Student: The target is a protein-tyrosine-phosphatase: MKRICFVCLGNICRSPMAEFVMKKLDTKHQLEVESRATSNWEHGNPIHKGTRAIFDKYAIPYDSKKRSQMITTKDLEDFDVIIGMDEQNVRDLLDLSAGHFDDKIALFREGGVPDPWYTGDFEETYTLVKTGCLDWLNKLGS

The starting nanobody, numbered sequentially along its chain, is: DVQLQESGGGLVQAGGSLRLSCAASGSTSGVIAYGWWRQAPGKEREFVARILSDGKTLLADSVKGRFTISIDSAENTLALQMNRLKPEDTAVYYCFAFKELYYWGQGTQVTVSS

Folding the sequences together gives this model.
Amino acid sequence: MKRICFVCLGNICRSPMAEFVMKKLDTKHQLEVESRATSNWEHGNPIHKGTRAIFDKYAIPYDSKKRSQMITTKDLEDFDVIIGMDEQNVRDLLDLSAGHFDDKIALFREGGVPDPWYTGDFEETYTLVKTGCLDWLNKLGS
Amino acid sequence: DVQLQESGGGLVQAGGSLRLSCAASGSTSGVIAYGWWRQAPGKEREFVARILSDGKTLLADSVKGRFTISIDSAENTLALQMNRLKPEDTAVYYCFAFKELYYWGQGTQVTVSS
């Protein structure tokens, strides 16, 4: 069973959306899915209301007790694949990795996922996240 | 897709220098990192050096102070300057580009004789 971690800046919008969308899509339960932040800006905060609204709208089960937490070097060691939601997330992950775990780090999709914290567009985020999660599920399930 | 071609490998005596080059072509916009890994006979591949798109560099502890990584953005050419070479630096050196996934060159042999 592969352990995967989605990572964004705050772990309240994009990466929690990817986490719970992927869990719903993984109907065969082949993956252990978690999410983390590259920063401590939102540490301990709940999933953003915009992301929760998407979960409610599209009937995506999620853990309402999930809190933002920053990725650690132990996380880099423990996960099999670590997926940054945008290019800056990947650069921050590579910086944390310091070369040791670089081969586990990937970008979610070409061009990344724009941060809805700044755009306000959680529907766009959902569209990109769902498509990308389907692609990743195929890669990881093969 | 990114295509990579290494050059500049060869045979050199211990204490000598080599400069490896890696020409990148194809869809190079959006590359997050370029770098080098190496593989010695009978060993696992090991990280050597990388340069991020924001200019930050990292070198493995085993090569710090001896190797320098650089990129010529106008030429899309990655370089690894290797000074004070040791026999343990003998390996096939692979350049890479990381975009959405890793793209690898074919490798170039570096052999350091004592």

Tutor: All the structures and binding changes here are computed, and none is measured.

Student: The binder's D54, in CDR2, rests against the target's R91. Is D54H predicted to make it a weaker binder?

Tutor: Yes, weaker. No reliable bound structure emerges, so the new contacts are unknown. Histidine gives up a negative charge that may suit the neighboring arginine.

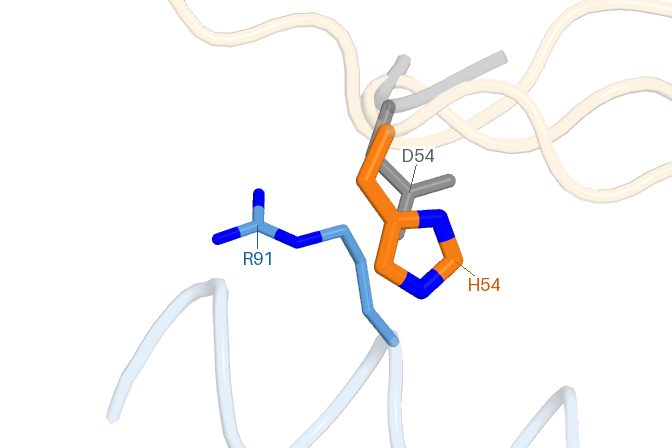
D54H near the target's R91, with the old side chain gray, the new one orange and target residues blue. Here and below, any dashes link polar atoms that lie close in one sampled model; the text counts only contacts that most of the models share.

Student: L58, also in the binder's CDR2, touches the target's A98. Would you rate L58F positive, negative or null for predicted affinity?

Tutor: Negative, most likely. The placement of this candidate is uncertain too. A rigid ring may fit less easily than leucine against this target loop.

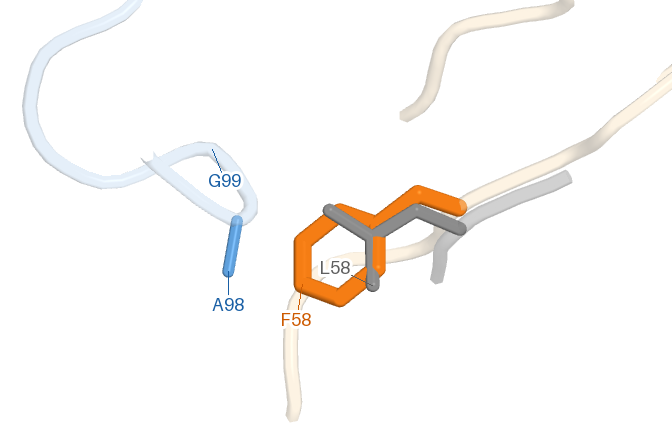
L58F beside the target's A98 and G99.

Student: The binder's L52, in CDR2, packs against the target's L94. Does L52R show enhanced predicted affinity over the parent sequence?

Tutor: No, diminished. There is no trustworthy complex to inspect, but a positive charge plausibly sits poorly by a target helix that carries R91.

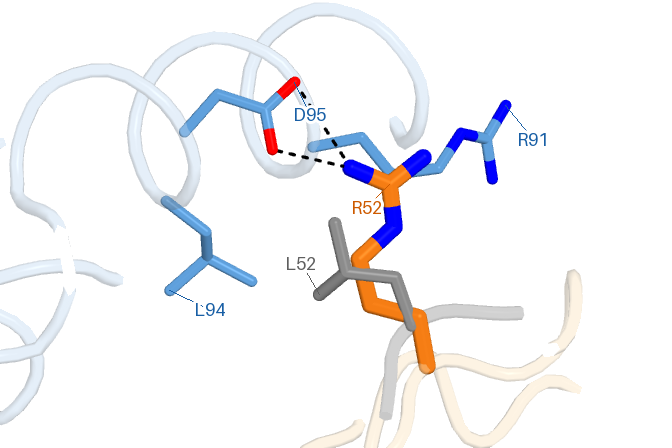
L52R with the target's R91, L94 and D95.

Student: In CDR3, the binder's E100 lies close to another negative charge, the target's E110. Would E100Q be a predicted gain or loss for binding?

Tutor: A large gain, and this becomes the parent sequence. Q100 packs against the target's L107, pairs with it backbone to backbone, and makes further hydrogen bonds to the backbone of L107 and F108. The binder's L52 slips off the target's L94. The neutral amide probably relieves repulsion and, unlike a carboxylate, can donate hydrogen bonds at the edge of this strand.

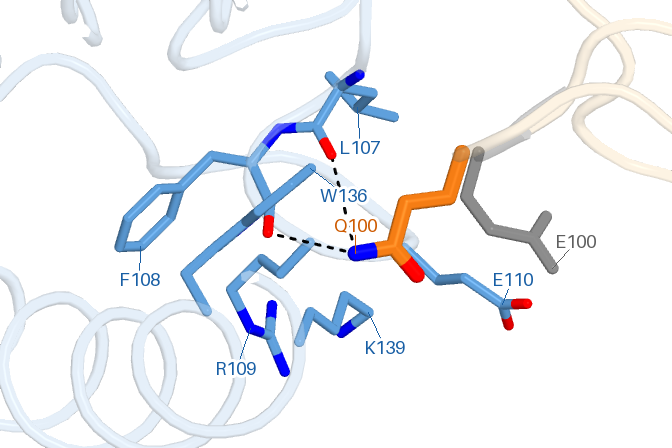
E100Q with the target's L107, F108 and E110.

Student: The binder's Y102, in CDR3, lies against the target's D102 and D103 and hydrogen-bonds to the backbone of that D102. Is Y102F expected to weaken binding?

Tutor: Yes, it is predicted weaker. The ring still touches both aspartates, but the hydrogen bond disappears along with the hydroxyl, which may be the cost.

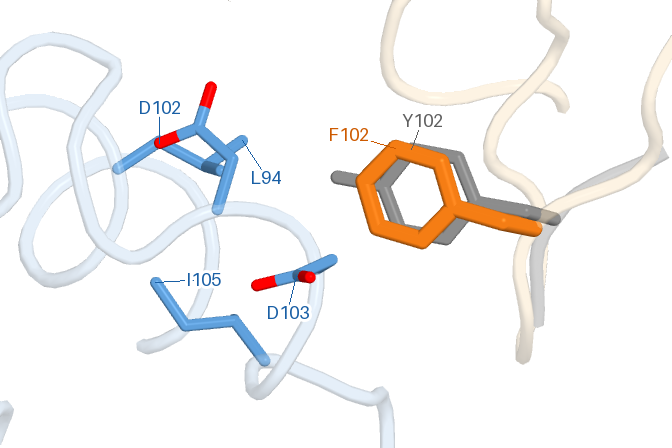
Y102F beside the target's D102 and D103.

Student: The binder's I32, in CDR1, contacts the target's E87, V90 and L107, while its L101, in CDR3, contacts the target's W136 and K139. How does I32V+L101F rate for predicted affinity?

Tutor: Strongly negative, most likely. V32 trades the target's L107 for R91, and F101 loses W136. The binder's framework W37 also leaves the target's D103, although L52 and D54 regain their original contacts. Losing hydrophobic packing at both substituted sites could explain it, but their shares cannot be separated.

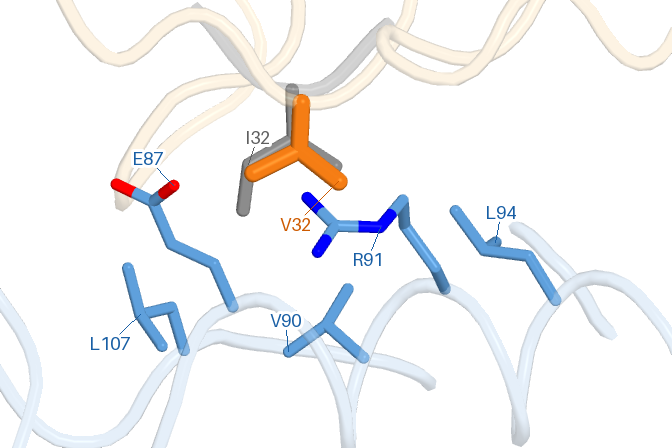
I32V with the target's E87, V90, R91 and L107.

Student: With the binder's I32 on the target's E87, V90 and L107, and its Q100 bonded to the backbone of L107 and F108, does I32Y+Q100V enhance predicted affinity?

Tutor: No, it is greatly diminished, and the binding arrangement is unresolved. Tyrosine may crowd its site, and valine has no side-chain hydrogen bonds to offer. Either or both could be responsible.

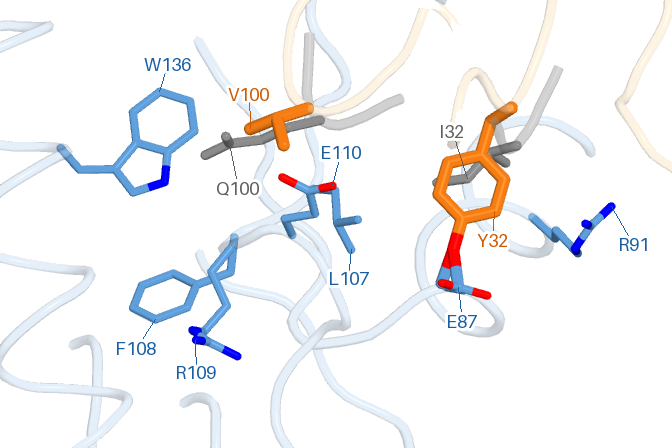
I32Y+Q100V with the target's E87, R91, L107 and F108.

Student: Back at the binder's L58, which touches the target's A98, would L58I be a predicted gain or loss?

Tutor: A large loss, with no dependable placement on the target. Isoleucine only moves a branch nearer the backbone, and no contacts are available to explain so big a drop.

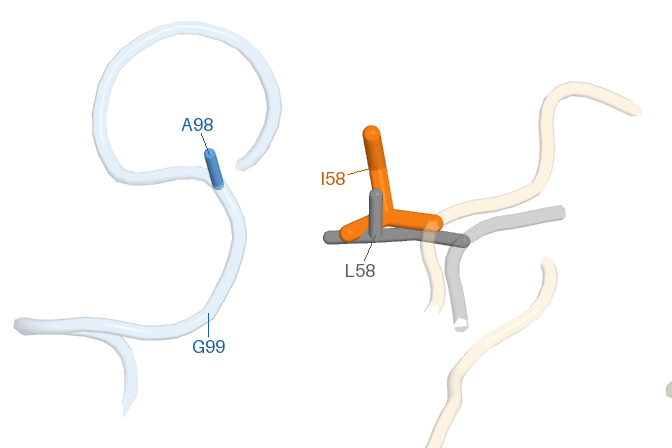
L58I near the target's A98 and G99.

Student: The binder's L101 touches the target's W136 and K139, and its Y102 bonds to the target's D102 backbone. Does L101W+Y102F make a weaker binder in the predictions?

Tutor: Yes, weaker. W101 keeps only K139, and F102 lacks the hydrogen bond. The binder's L52 and D54 recover their original contacts, but F98 loses the target's L94. Y102F is already unfavorable alone, so the tryptophan's part is unclear, though neither aromatic tried at 101 retains W136.

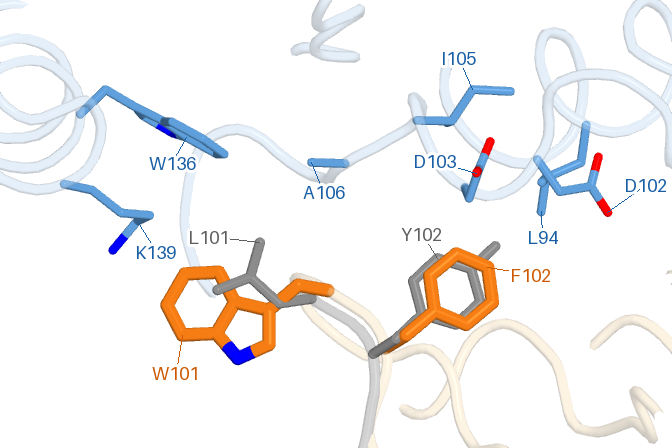
L101W+Y102F with the target's D102, D103, W136 and K139.

Student: In the parent sequence, L52 now leans on the target's R91. Is L52I positive, negative or null for predicted affinity?

Tutor: Negative, most likely. I52 keeps R91 and adds the target's L94, so the contacts do not explain the decline. Touching more residues need not mean fitting better.

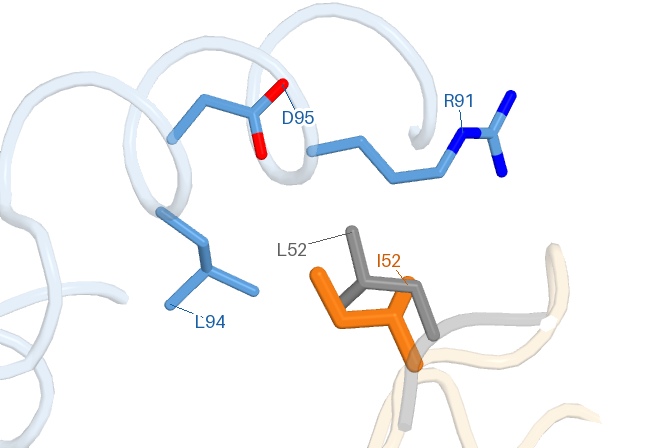
L52I beside the target's R91 and L94.

Student: Starting from that same contact between the binder's L52 and the target's R91, does L52R improve predicted affinity in this parent sequence?

Tutor: No, it is sharply diminished. R52 forms a salt bridge with the target's D95 but also presses against the positive R91. Repulsion probably outweighs the new pairing, which would fit the earlier result for this substitution.

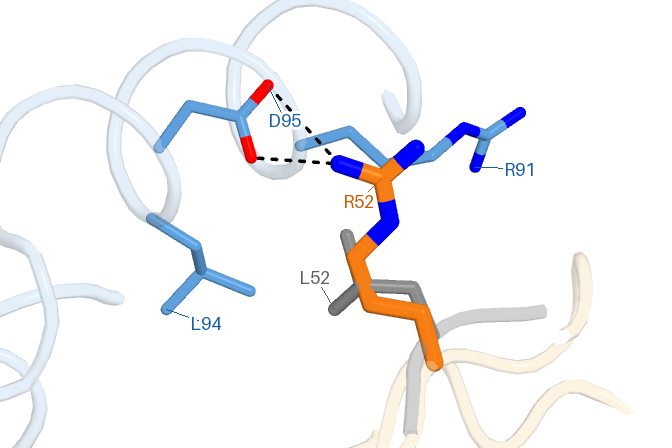
L52R near the target's R91 and D95.

Student: The binder's F98, in CDR3, sits on a hydrophobic patch formed by the target's V90, L94, I105 and A106. Would F98L be a gain or a loss for predicted binding?

Tutor: A gain, and it is carried forward. L98 only grazes V90, L94 and I105. The binder's D54 returns to the target's R91, while Q100 loses one hydrogen bond to the L107 backbone. These contacts give no clear explanation, though a smaller hydrophobic side chain may let the surrounding loops settle better.

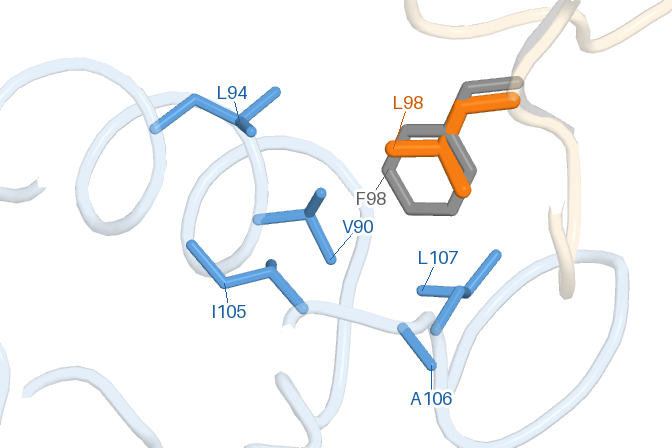
F98L over the target's V90, L94, I105 and A106.

Student: The binder's A33, in CDR1, just brushes the target's L94. Is A33R expected to weaken binding?

Tutor: Yes, it is predicted to be much weaker, and no convincing complex forms. A long, charged side chain probably cannot be accommodated beside that leucine.

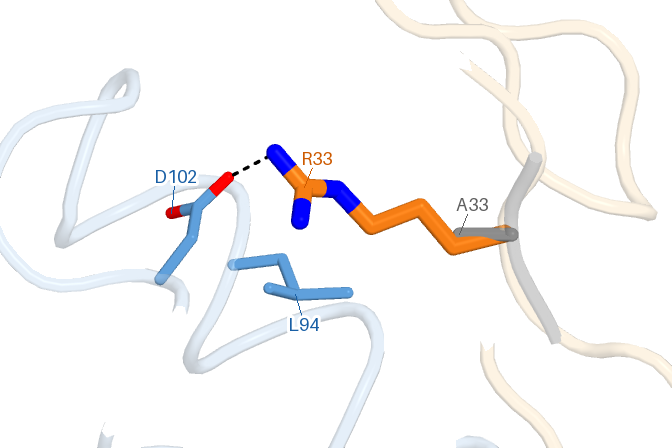
A33R with the target's L94 and D102.

Student: The binder's L58 still rests on the target's A98. How would you rate L58Y for predicted affinity?

Tutor: Negative, most likely. Y58 keeps the contact and even adds a hydrogen bond to the A98 backbone. The contacts alone do not account for the loss, but together with L58F it suggests that rings suit this spot poorly.

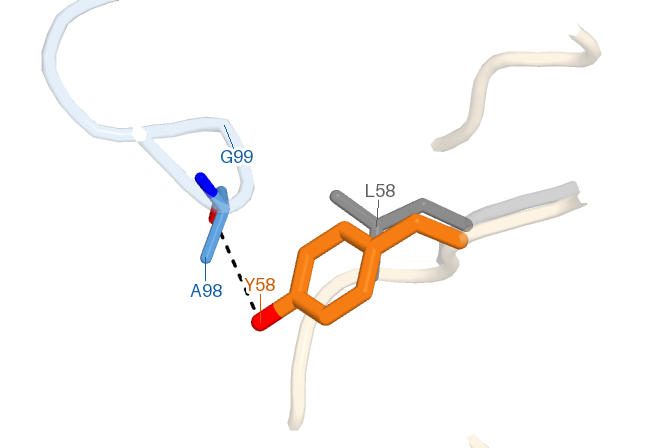
L58Y against the target's A98 and G99.

Student: The binder's S53, in CDR2, hydrogen-bonds to the target's R91. Its Y102 touches the target's D102 and D103, bonding to the backbone of the former. Does S53N+Y102M enhance predicted affinity?

Tutor: Yes, enhanced, and both substitutions join the parent sequence. N53 hydrogen-bonds to the target's E87 as well as R91, and M102 touches both aspartates without the backbone bond. The binder's L98 settles onto the target's L94, while L52 and D54 leave R91.

Asparagine can both donate and accept hydrogen bonds, which suits an acid next to an arginine. Flexible methionine may fit where phenylalanine's rigid ring does less well. Neither substitution is tested alone, so the credit belongs to the pair.

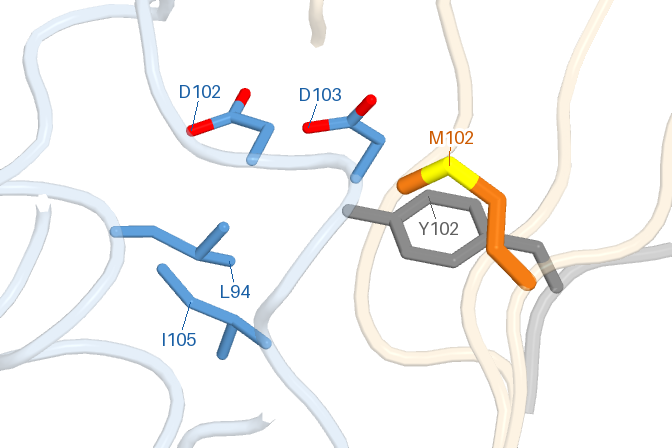
Y102M beside the target's D102 and D103.

Student: The binder's I32 still contacts the target's E87, V90 and L107. Would I32F be a predicted gain or loss?

Tutor: A large loss. F32 keeps V90 and L107 but loses E87, and the binder's N53 loses its hydrogen bond to E87 too. The ring probably disturbs a close fit shared by CDR1 and CDR2.

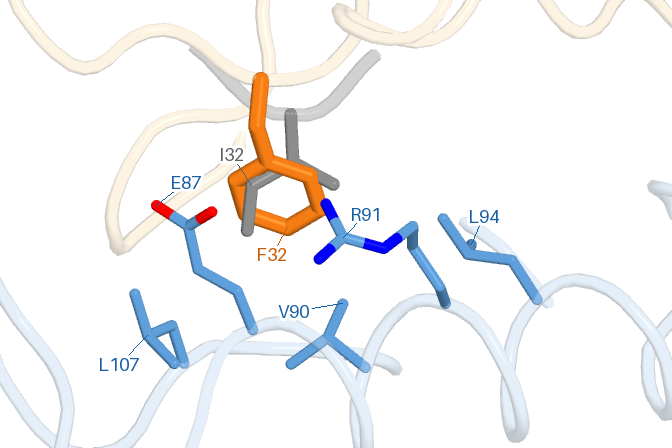
I32F with the target's E87, V90 and L107.

Student: The binder's Q100 packs on the target's L107, pairs with its backbone and bonds to the F108 backbone. Does the reversion Q100E weaken predicted binding?

Tutor: Yes, it comes out weaker. Only the backbone pairing with L107 survives. That supports the inference that the neutral amide matters here, since glutamate cannot donate the same hydrogen bonds and returns a negative charge to the region of the target's E110.

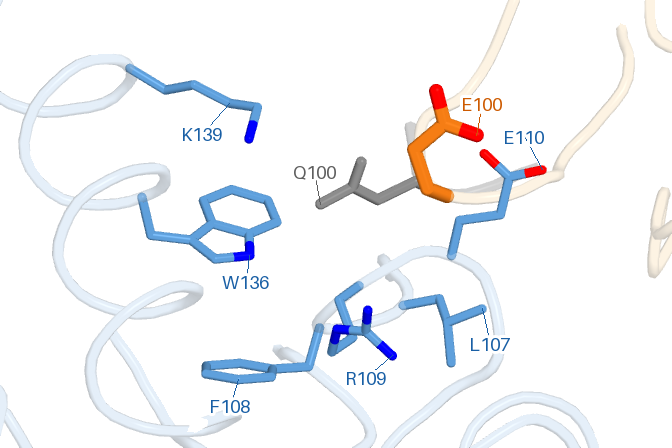
Q100E with the target's L107, F108 and E110.

Student: With the binder's L58 on the target's A98 as before, is L58I positive, negative or null for predicted affinity in the current parent sequence?

Tutor: Null, most likely, so leucine stays. I58 makes the same contact with A98. The earlier large loss therefore seems to depend on the surrounding sequence, or on the uncertainty of that prediction, and isoleucine is not inherently excluded.

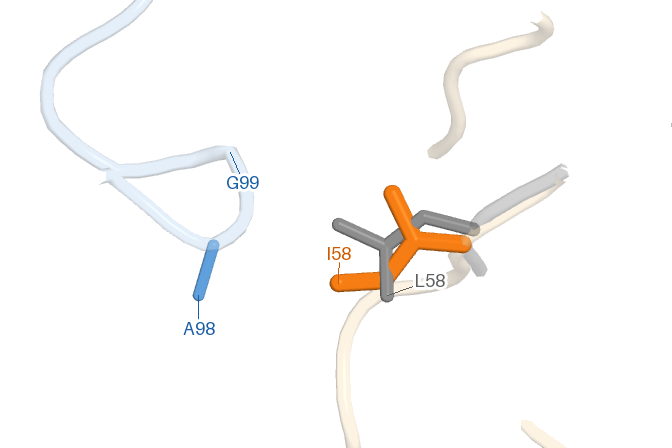
L58I next to the target's A98 and G99.

Student: Which candidate is best overall?

Tutor: The one carrying S53N+F98L+E100Q+Y102M, which has a confidently modelled interface and is predicted to bind far better than the starting design.

Its sequence is: DVQLQESGGGLVQAGGSLRLSCAASGSTSGVIAYGWWRQAPGKEREFVARILNDGKTLLADSVKGRFTISIDSAENTLALQMNRLKPEDTAVYYCFALKQLMYWGQGTQVTVSS

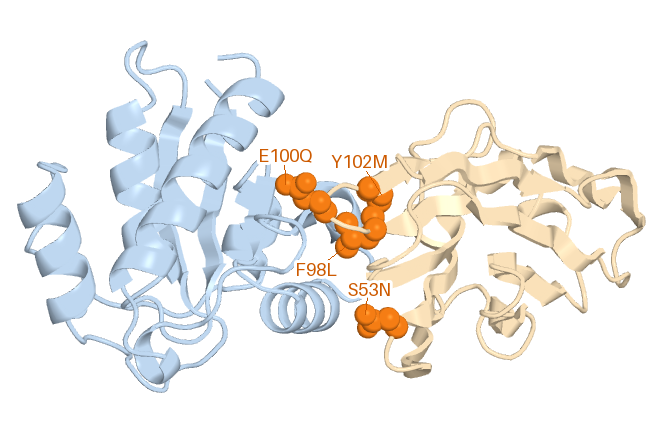
The final complex, with the target pale blue, the binder pale orange and side chains that differ from the start as orange spheres.

Student: What does this target want from a binder?

Tutor: Most clearly, the predictions favor a neutral amide at binder position 100, bonding to the target's backbone at L107 and F108. They favor medium-sized aliphatic side chains around it: I32 on the target's V90 and L107, L98 on L94, and L101 on W136 and K139. N53, bridging the target's E87 and R91, and M102, on its D102 and D103, are favored as a pair. Binder position 58 takes leucine against the target's A98, or isoleucine in the final sequence.

The interface also keeps salt bridges from the binder's R50 to the target's D102 and from its K99 to the target's E110, with framework W37 and F47 on the target's D103 and G99, though none of these is tested by substitution.

The predictions disfavor an acid at binder position 100, arginine at 33 or 52, and aromatic rings at 32 or 58. Histidine at 54, isoleucine at 52 and phenylalanine at 102 also fare worse, and rings at 101 appear only in losing pairs. Across this surface, matching shape and charge seems to count for more than adding bulk or one extra contact.